# Design review: a nanobody against the transposon-transfer assisting protein

The surface that this nanobody covered on the transposon-transfer assisting protein was mostly helical. It combined acidic and other polar side chains with nonpolar ones, including valines, alanines and methionines, and took in a short loop between helices. Every structure and binding effect described here was predicted by computation rather than measured.

Target sequence: MVHFTVEEENLVCVYYKADRRRTMGRMTAALPDMDRDMQALARQTIRKLEAMTDADFEDMRFLFTDE

Starting nanobody: EVQLVESGGGVVQPGGSLRLSCAASGFTFSKGVMYWYRQAAGIERELIASINPLNVTLYVDSVKGRFTISRDNSENTMYLQMNSLRAEDTGLYYCAKLDIRPSPRNPSIYIPRYVWGQGTLVTVSS

Modelled complex:
């Protein structure tokens, strides 16, 4: 089971779009413009998104928009 | 542009209470995720609480049950009610927001950045 910290969840919410892969893609595209600390947070968040399934992400997206 | 100003810090005895305020401007307050952090001397700044636009609150274990985060959208202000204060709660308390701006290289890409207040000092001593 993949666990996100509060800061990681908020970052997913910033880039959320439709599904896991698009969300990851948008976050990845923004990496070059982030400062060093934000890049580290984003890379860890991308690793966690890579480690989960699309179904797991679909089950969790309610928490990103309804919380 | 985005500004956060903390207030309400002071000197209090162990077991006492304080209420911190974070006045916010330069964005739509009800749409933001906001945080309280604290920093004791010689220690890294630590997250202690957050509140999202749906009023979902999260706390670290060390403050759970003692601190309450809240917000008043009509006054663009976030609060931290601190009860049962202890000496280890002494430190500089910051509010923070995740600010999002378009990339100067590609305006369709959005870049998050934390915005911090200047901090308000809380001293718990007898």
């Amino acid at each position: 089971m993949v666990h996100f910290t509060v800061e990681e969840e908020n970052l997913v919410c910033v880039y959320y779009k439709a599904d896991r892969r698009r969300t990851m893609g948008r976050m990845t595209a923004a990496l070059p413009d982030m400062d060093r600390d934000m890049q580290a947070l984003a890379r860890q968040t991308i690793r966690k998104l890579e480690a989960m399934t699309d179904a797991d992400f679909e089950d969790m997206r309610f928490l990103f928009t309804d919380e | 542009e985005v500004q956060l100003v903390e207030s309400g810090g002071g000197v209090v005895q162990p077991g006492g209470s304080l209420r911190l305020s974070c006045a916010a401007s330069g964005f739509t307050f009800s749409k933001g995720v906001m945080y309280w952090y604290r920093q004791a001397a010689g220690i890294e700044r630590e997250l202690i609480a957050s509140i999202n636009p749906l009023n979902v609150t999260l706390y670290v274990d060390s403050v759970k049950g003692r601190f309450t985060i809240s917000r008043d959208n009509s006054e663009n202000t976030m609060y931290l009610q601190m009860n049962s204060l202890r000496a280890e709660d002494t430190g500089l308390y910051y509010c923070a927001k995740l600010d999002i701006r378009p990339s100067p290289r590609n305006p369709s890409i959005y870049i998050p950045r934390y915005v911090w207040g200047q901090g308000t000092l809380v001293t718990v001593s007898s």

Numbering runs sequentially along each chain and follows no antibody scheme. In the starting model, the binder's Val33, Tyr35, Tyr37, Leu47 and Leu58 met the target's first helix at Val6, Glu7 and Asn10. The third binding loop, CDR3, covered target Leu11, Val14 and Tyr15, along with several residues between Ala29 and Met38. Each round made one edit to the incumbent, the best design up to that point.

## 1. Asparagine 55 to arginine

Changing asparagine 55 to arginine in the binder's CDR2 left predicted binding about the same. Neither side chain kept up a contact with the target, so the added positive charge apparently found no partner. Elsewhere, binder Ile111 came to rest against target Ala30. The starting design remained the incumbent.

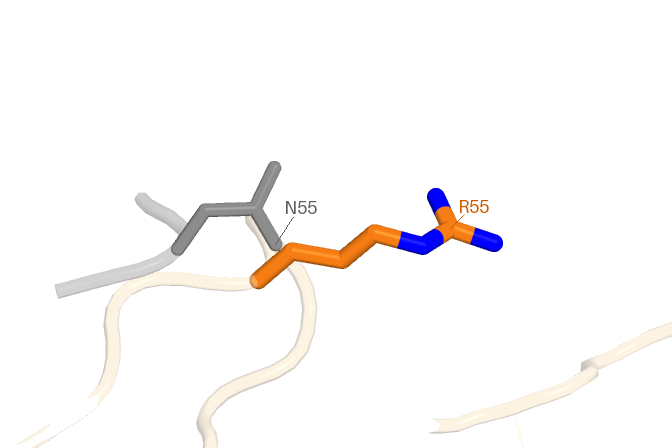
Asparagine 55 (gray) to arginine (orange), with no target residue, blue in other close-ups, near enough to be drawn. Each close-up shows one of several predicted models, with close polar atoms joined by dashes; only those that persist from model to model count as bonds in the text.

## 2. Asparagine 55 to aspartate

The opposite charge, asparagine 55 to aspartate, also came out level in the prediction and was not kept. The aspartate formed no lasting contact, although binder Tyr114 gained a hydrogen bond to target Glu7. Indifference to both charges suggested that position 55 lay outside the working interface.

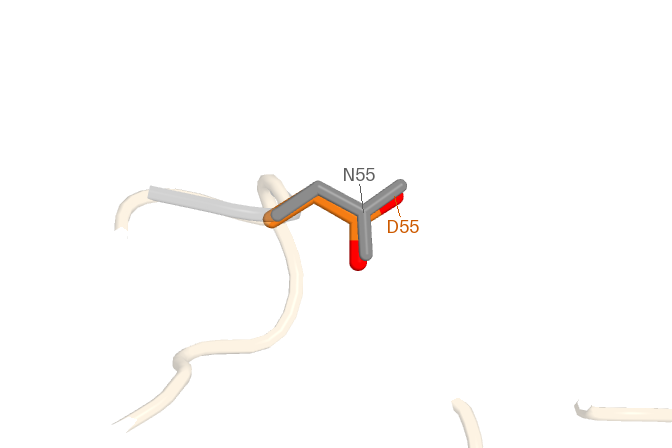
Asparagine 55 to aspartate, with the old binder laid onto the new pose and no target residue close enough to show.

## 3. Leucine 54 to alanine

Trimming leucine 54 to alanine made no appreciable difference to predicted binding. This CDR2 position had no consistent hold on the target with either residue, so the shorter side chain probably gave up little. The incumbent stood.

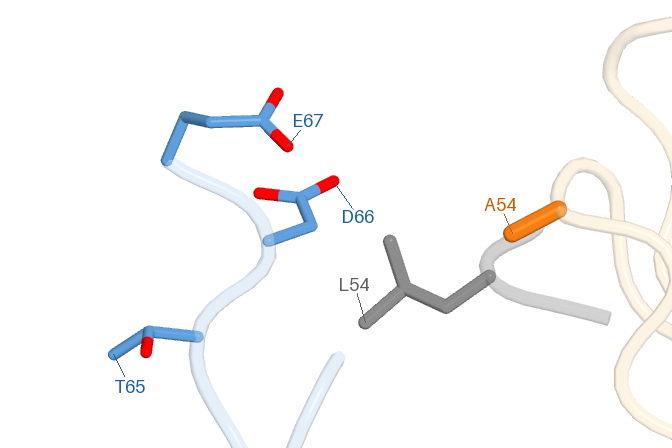
Leucine 54 to alanine, shown with target Thr65, Asp66 and Glu67.

## 4. Arginine 113 to histidine

In CDR3, arginine 113 to histidine roughly tied with the incumbent in the prediction and was set aside. Both residues only grazed target Asp35 and Met38. Despite the nearby aspartate, the arginine had formed no salt bridge, which may be why a mostly neutral ring served as well.

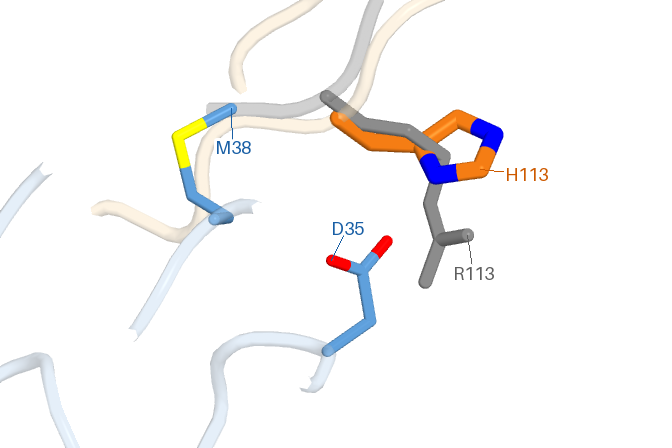
Arginine 113 to histidine beside target Asp35 and Met38.

## 5. Tyrosine 114 to phenylalanine

The edit of tyrosine 114 to phenylalanine was predicted to leave binding essentially unchanged. Either ring lay against target Met38, and binder Ile111 picked up a contact with target Ala30. Since these side chains differ only by a hydroxyl, that group seemed dispensable in this design. The tyrosine stayed.

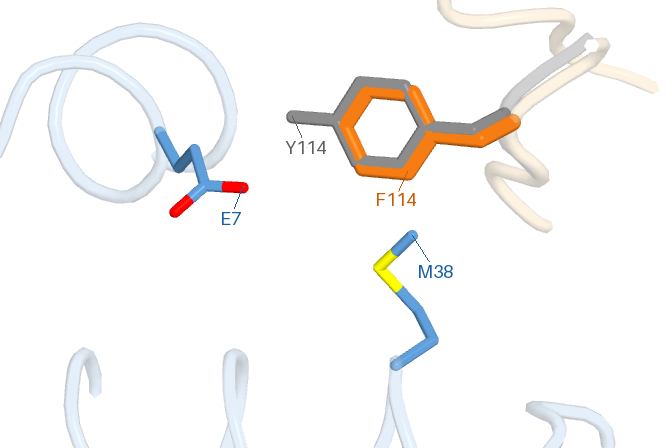
Tyrosine 114 to phenylalanine, with target Glu7 and Met38.

## 6. Proline 112 to asparagine

Proline 112 to asparagine was predicted to diminish binding greatly and was dropped. The binder's proline had nestled among target Leu11, Tyr15, Met34 and Met38, whereas the variant could not be placed reliably on the target. A polar amide probably suited that hydrophobic patch poorly, and losing proline's backbone constraint may also have loosened CDR3.

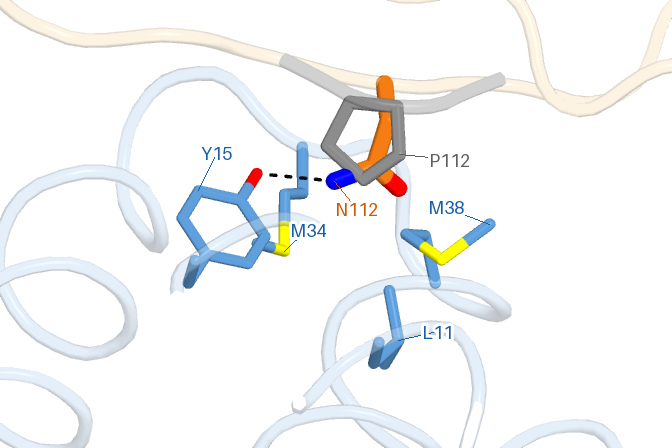
Proline 112 to asparagine, with target Leu11, Tyr15, Met34 and Met38.

## 7. Arginine 105 to valine

With arginine 105 changed to valine, predicted binding held steady. The arginine had formed a salt bridge with target Asp33, and the valine made no stable contact in its place. Charge pairs often yield little net gain because both partners must shed water, which could explain why this one was expendable. The incumbent kept its arginine.

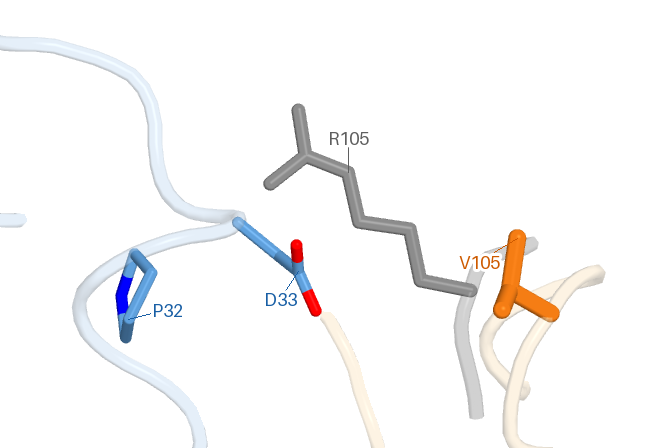
Arginine 105 to valine near target Pro32 and Asp33.

## 8. Leucine 98 to glutamine

Changing leucine 98 to glutamine put the design behind in the prediction, and the edit was discarded. The leucine had lightly brushed target Val14 and Met38, while the glutamine brushed Leu11 and Val14. Binder Pro112 lost its contact with target Met34, though Ile111 reached target Ala30 and Tyr114 hydrogen-bonded to target Glu7. The likely cost was a polar group in nonpolar surroundings, perhaps compounded by poorer seating of the proline.

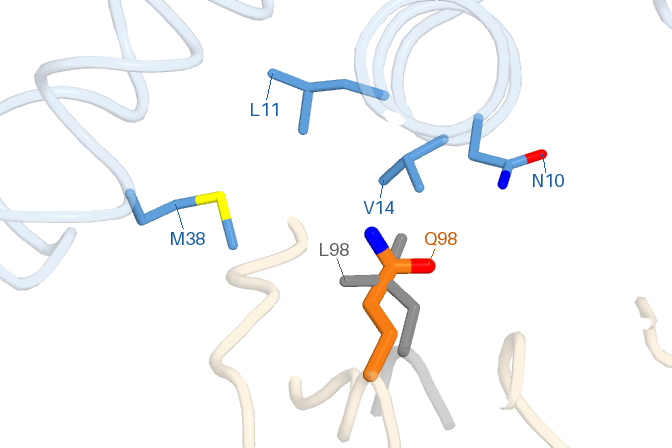
Leucine 98 to glutamine, with target Asn10, Leu11, Val14 and Met38.

## 9. Proline 112 to lysine

Proline 112 to lysine came out far behind in the prediction and was not adopted. No dependable binding arrangement emerged to replace the proline's fit against target Leu11, Tyr15, Met34 and Met38. As with asparagine, the plausible cause was a water-seeking side chain facing a hydrophobic patch, here with extra length and a charge.

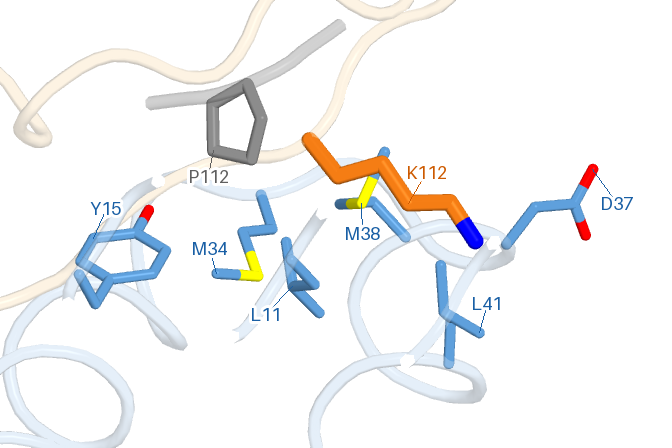
Proline 112 to lysine, with the variant laid onto the earlier design's pose among target Leu11, Tyr15, Met34, Asp37, Met38 and Leu41.

## 10. Leucine 58 to arginine

In CDR2, leucine 58 to arginine was predicted to boost binding. The leucine had leaned on target Val6. The arginine preserved that contact and added a salt bridge to target Glu9. Its hydrocarbon stem could apparently stand in for leucine while its charged tip reached an acid on the same helix. This variant became the incumbent, and Arg58 was carried forward.

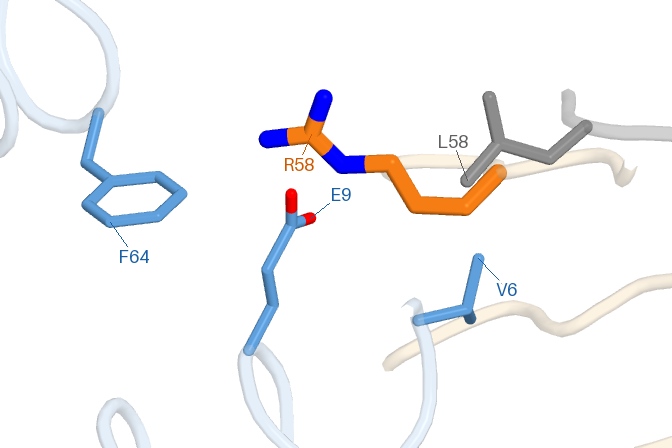
Leucine 58 to arginine, with target Val6, Glu9 and Phe64.

## 11. Arginine 113 to lysine

Against the new incumbent, arginine 113 to lysine was neutral in the prediction and was not retained. Lysine, like arginine, merely skimmed target Asp35 and Met38, while binder Leu54 gained a contact with target Asp66. Together with the histidine result, this pointed to a tolerant position at the edge of the interface.

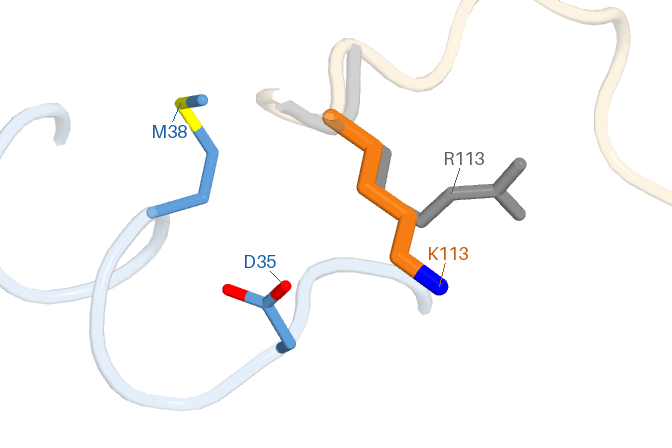
Arginine 113 to lysine alongside target Asp35 and Met38.

## 12. Tyrosine 35 to leucine

Predicted binding diminished when the binder's tyrosine 35 was changed to leucine. In the incumbent, this CDR1 tyrosine rested against target Glu7 and hydrogen-bonded to Asn10. The leucine managed only a faint contact with Asn10. Both reach and hydrogen bonding were lost at once, so either could have accounted for the decline. Tyr35 was kept.

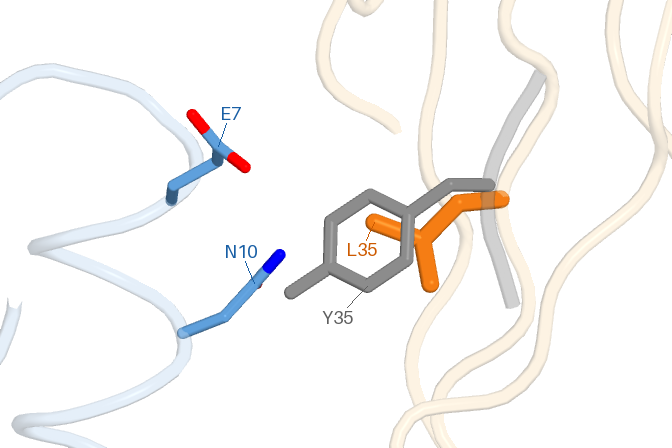
Tyrosine 35 to leucine, with target Glu7 and Asn10.

## 13. Proline 112 to isoleucine

Proline 112 to isoleucine came out behind in the prediction and was rejected. The isoleucine kept the proline's contacts with target Tyr15, Met34 and Met38 and added Val14, while binder Leu54 met target Asp66. The contacts alone therefore did not explain the loss. Nonpolar character probably made it milder than with asparagine or lysine, but proline's compact shape or backbone constraint seemed to matter too.

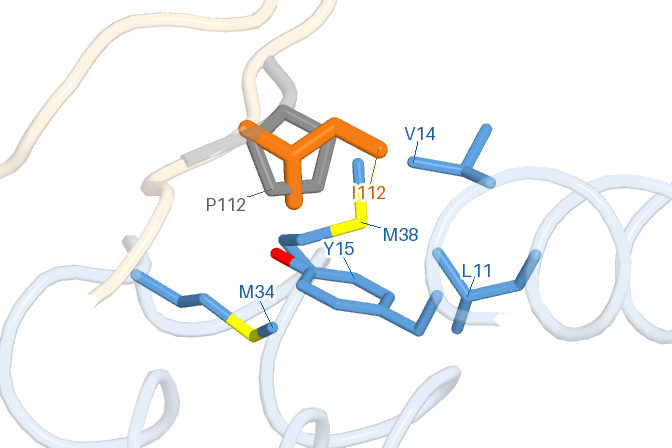
Proline 112 to isoleucine among target Leu11, Val14, Tyr15, Met34 and Met38.

## 14. Isoleucine 111 to aspartate

Changing isoleucine 111 to aspartate was predicted to diminish binding, so the incumbent stood. Both residues sat against target Asp33, meaning that the edit brought two acidic residues together and probably introduced repulsion. New contacts from binder Arg105 to target Pro32 and Asp33, and from binder Tyr110 to target Val14, did not compensate.

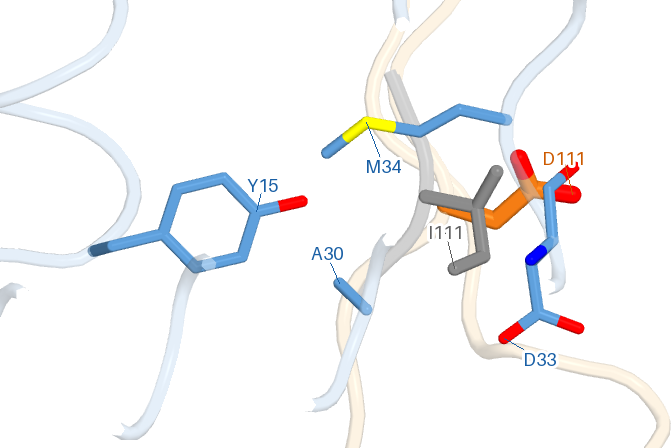
Isoleucine 111 to aspartate, with target Tyr15, Ala30, Asp33 and Met34.

## 15. Tyrosine 114 to histidine

The prediction placed tyrosine 114 to histidine behind the incumbent, and the edit was dropped. The tyrosine had hydrogen-bonded to target Glu7 and pressed against Met38, but the histidine scarcely reached either. Binder Leu54 again met target Asp66. Because phenylalanine had been tolerated, albeit in the starting design, losing the large nonpolar ring was a likelier cause than losing the hydroxyl.

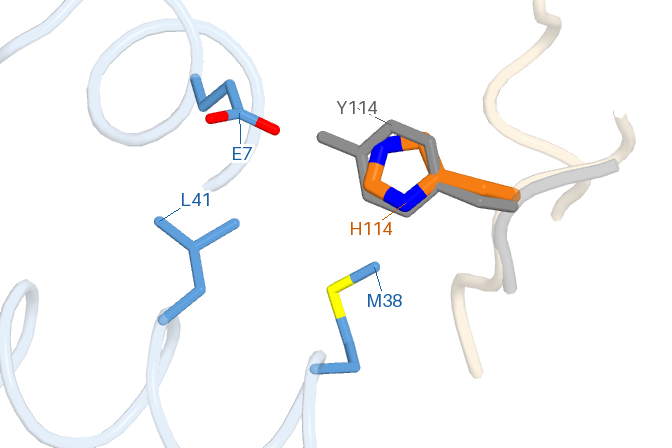
Tyrosine 114 to histidine near target Glu7, Met38 and Leu41.

## 16. Leucine 98 to tyrosine

Enlarging leucine 98 to tyrosine was predicted to diminish binding sharply. Where leucine had only brushed target Val14 and Met38, tyrosine pressed on both and on Asn10, and hydrogen-bonded to the backbone of Glu7. However, the binder shifted on the target, and its Pro112 lost contact with target Met34. The ring probably made room for itself at the expense of the wider fit. Leu98 stayed.

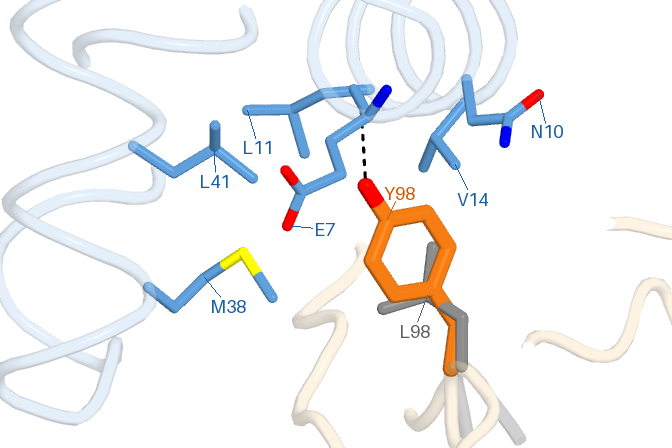
Leucine 98 to tyrosine, with target Glu7, Asn10, Leu11, Val14, Met38 and Leu41.

## 17. Isoleucine 109 to tryptophan

Isoleucine 109 to tryptophan fell behind in the prediction and was not carried forward. The isoleucine had covered target Ala29 and Ala30, whereas the tryptophan touched only Ala29. Binder Arg105 gained packing against target Asp33, but Pro112 again parted from target Met34. The broad indole seemed to fit these small alanines less well and may have disturbed the neighbouring stretch of CDR3.

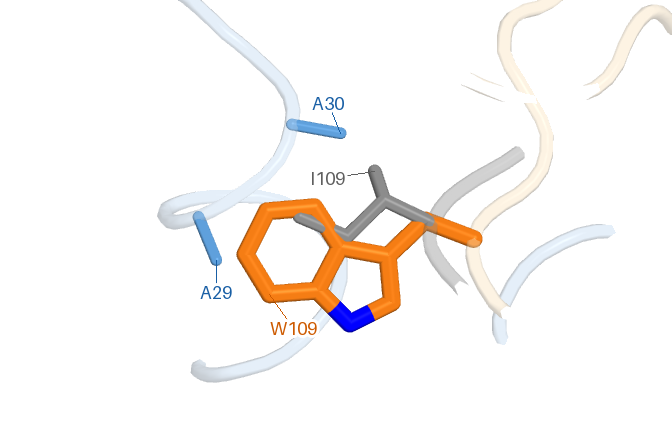
Isoleucine 109 to tryptophan beside target Ala29 and Ala30.

## 18. Tyrosine 110 to proline

Tyrosine 110 to proline came out ahead in the prediction and became the incumbent. The tyrosine had engaged target Tyr15 through a backbone hydrogen bond. The proline retained that bond and also settled against target Val14 and Tyr15, while binder Leu54 gained a contact with target Asp66. That last contact had also appeared in variants that did not improve, so the benefit more likely came from the new nonpolar packing, perhaps helped by a stiffer loop.

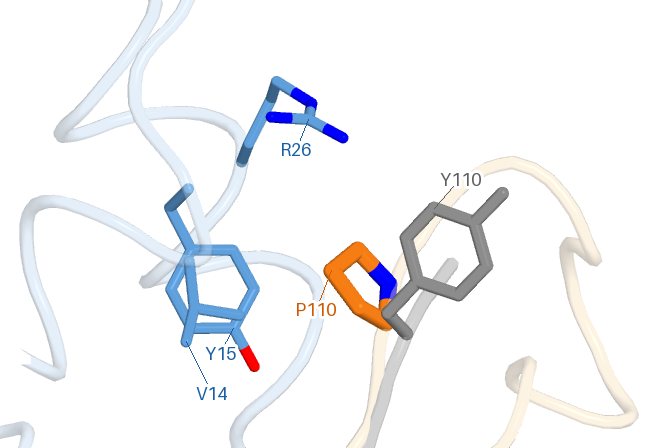
Tyrosine 110 to proline, with target Val14, Tyr15 and Arg26.

## The best design

The top-ranked variant carried two edits, leucine 58 to arginine and tyrosine 110 to proline. It came out far ahead of the starting nanobody in the prediction, and its interface was modelled with confidence.

Final nanobody: EVQLVESGGGVVQPGGSLRLSCAASGFTFSKGVMYWYRQAAGIERELIASINPLNVTRYVDSVKGRFTISRDNSENTMYLQMNSLRAEDTGLYYCAKLDIRPSPRNPSIPIPRYVWGQGTLVTVSS

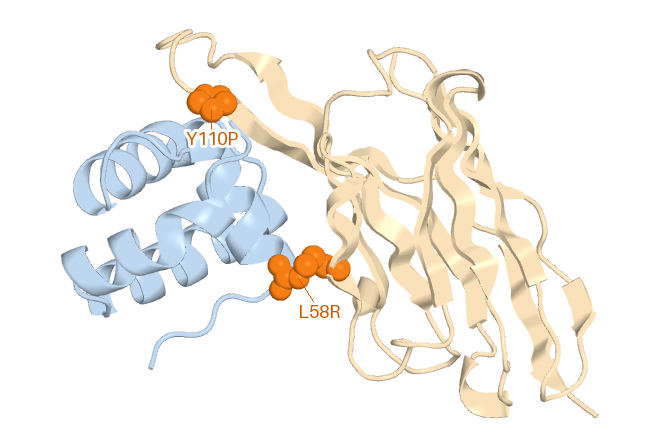
The whole final complex, with the target in pale blue, the binder in pale orange and the side chains that differ from the start as orange spheres.

## What this target wants from a binder

The predictions favored a run of compact, nonpolar CDR3 residues. Binder Pro110 and Pro112 together covered target Val14, Tyr15, Met34 and Met38, and every replacement tried for Pro112 lost ground, the polar and charged ones most. Isoleucine was preferred over tryptophan at binder position 109, against target Ala29 and Ala30, and over aspartate at 111, beside target Asp33. Position 98 did best with a medium-sized nonpolar leucine, and 114 with a tyrosine or phenylalanine ring against target Met38.

Along the target's first helix, the predictions favored side chains that combined reach with a polar tip. Binder Arg58 spanned target Val6 and Glu9, and binder Tyr35 hydrogen-bonded to target Asn10. Binder Tyr37, Leu47, Ile100, Ser103 and Ser108 also made contacts in the final model, but their importance was untested. Positions 54, 55, 105 and 113 tolerated the edits tried, although Leu54 was edited only before it had met target Asp66.

The changes to avoid, on these predictions, were polar groups at binder positions 98 and 112, an acid at 111, bulky aromatics at 98 and 109, and the smaller replacements tried for Tyr35 and Tyr114. Extra contacts alone were a poor guide: both edits predicted to boost binding added an interaction while preserving the one their position already made.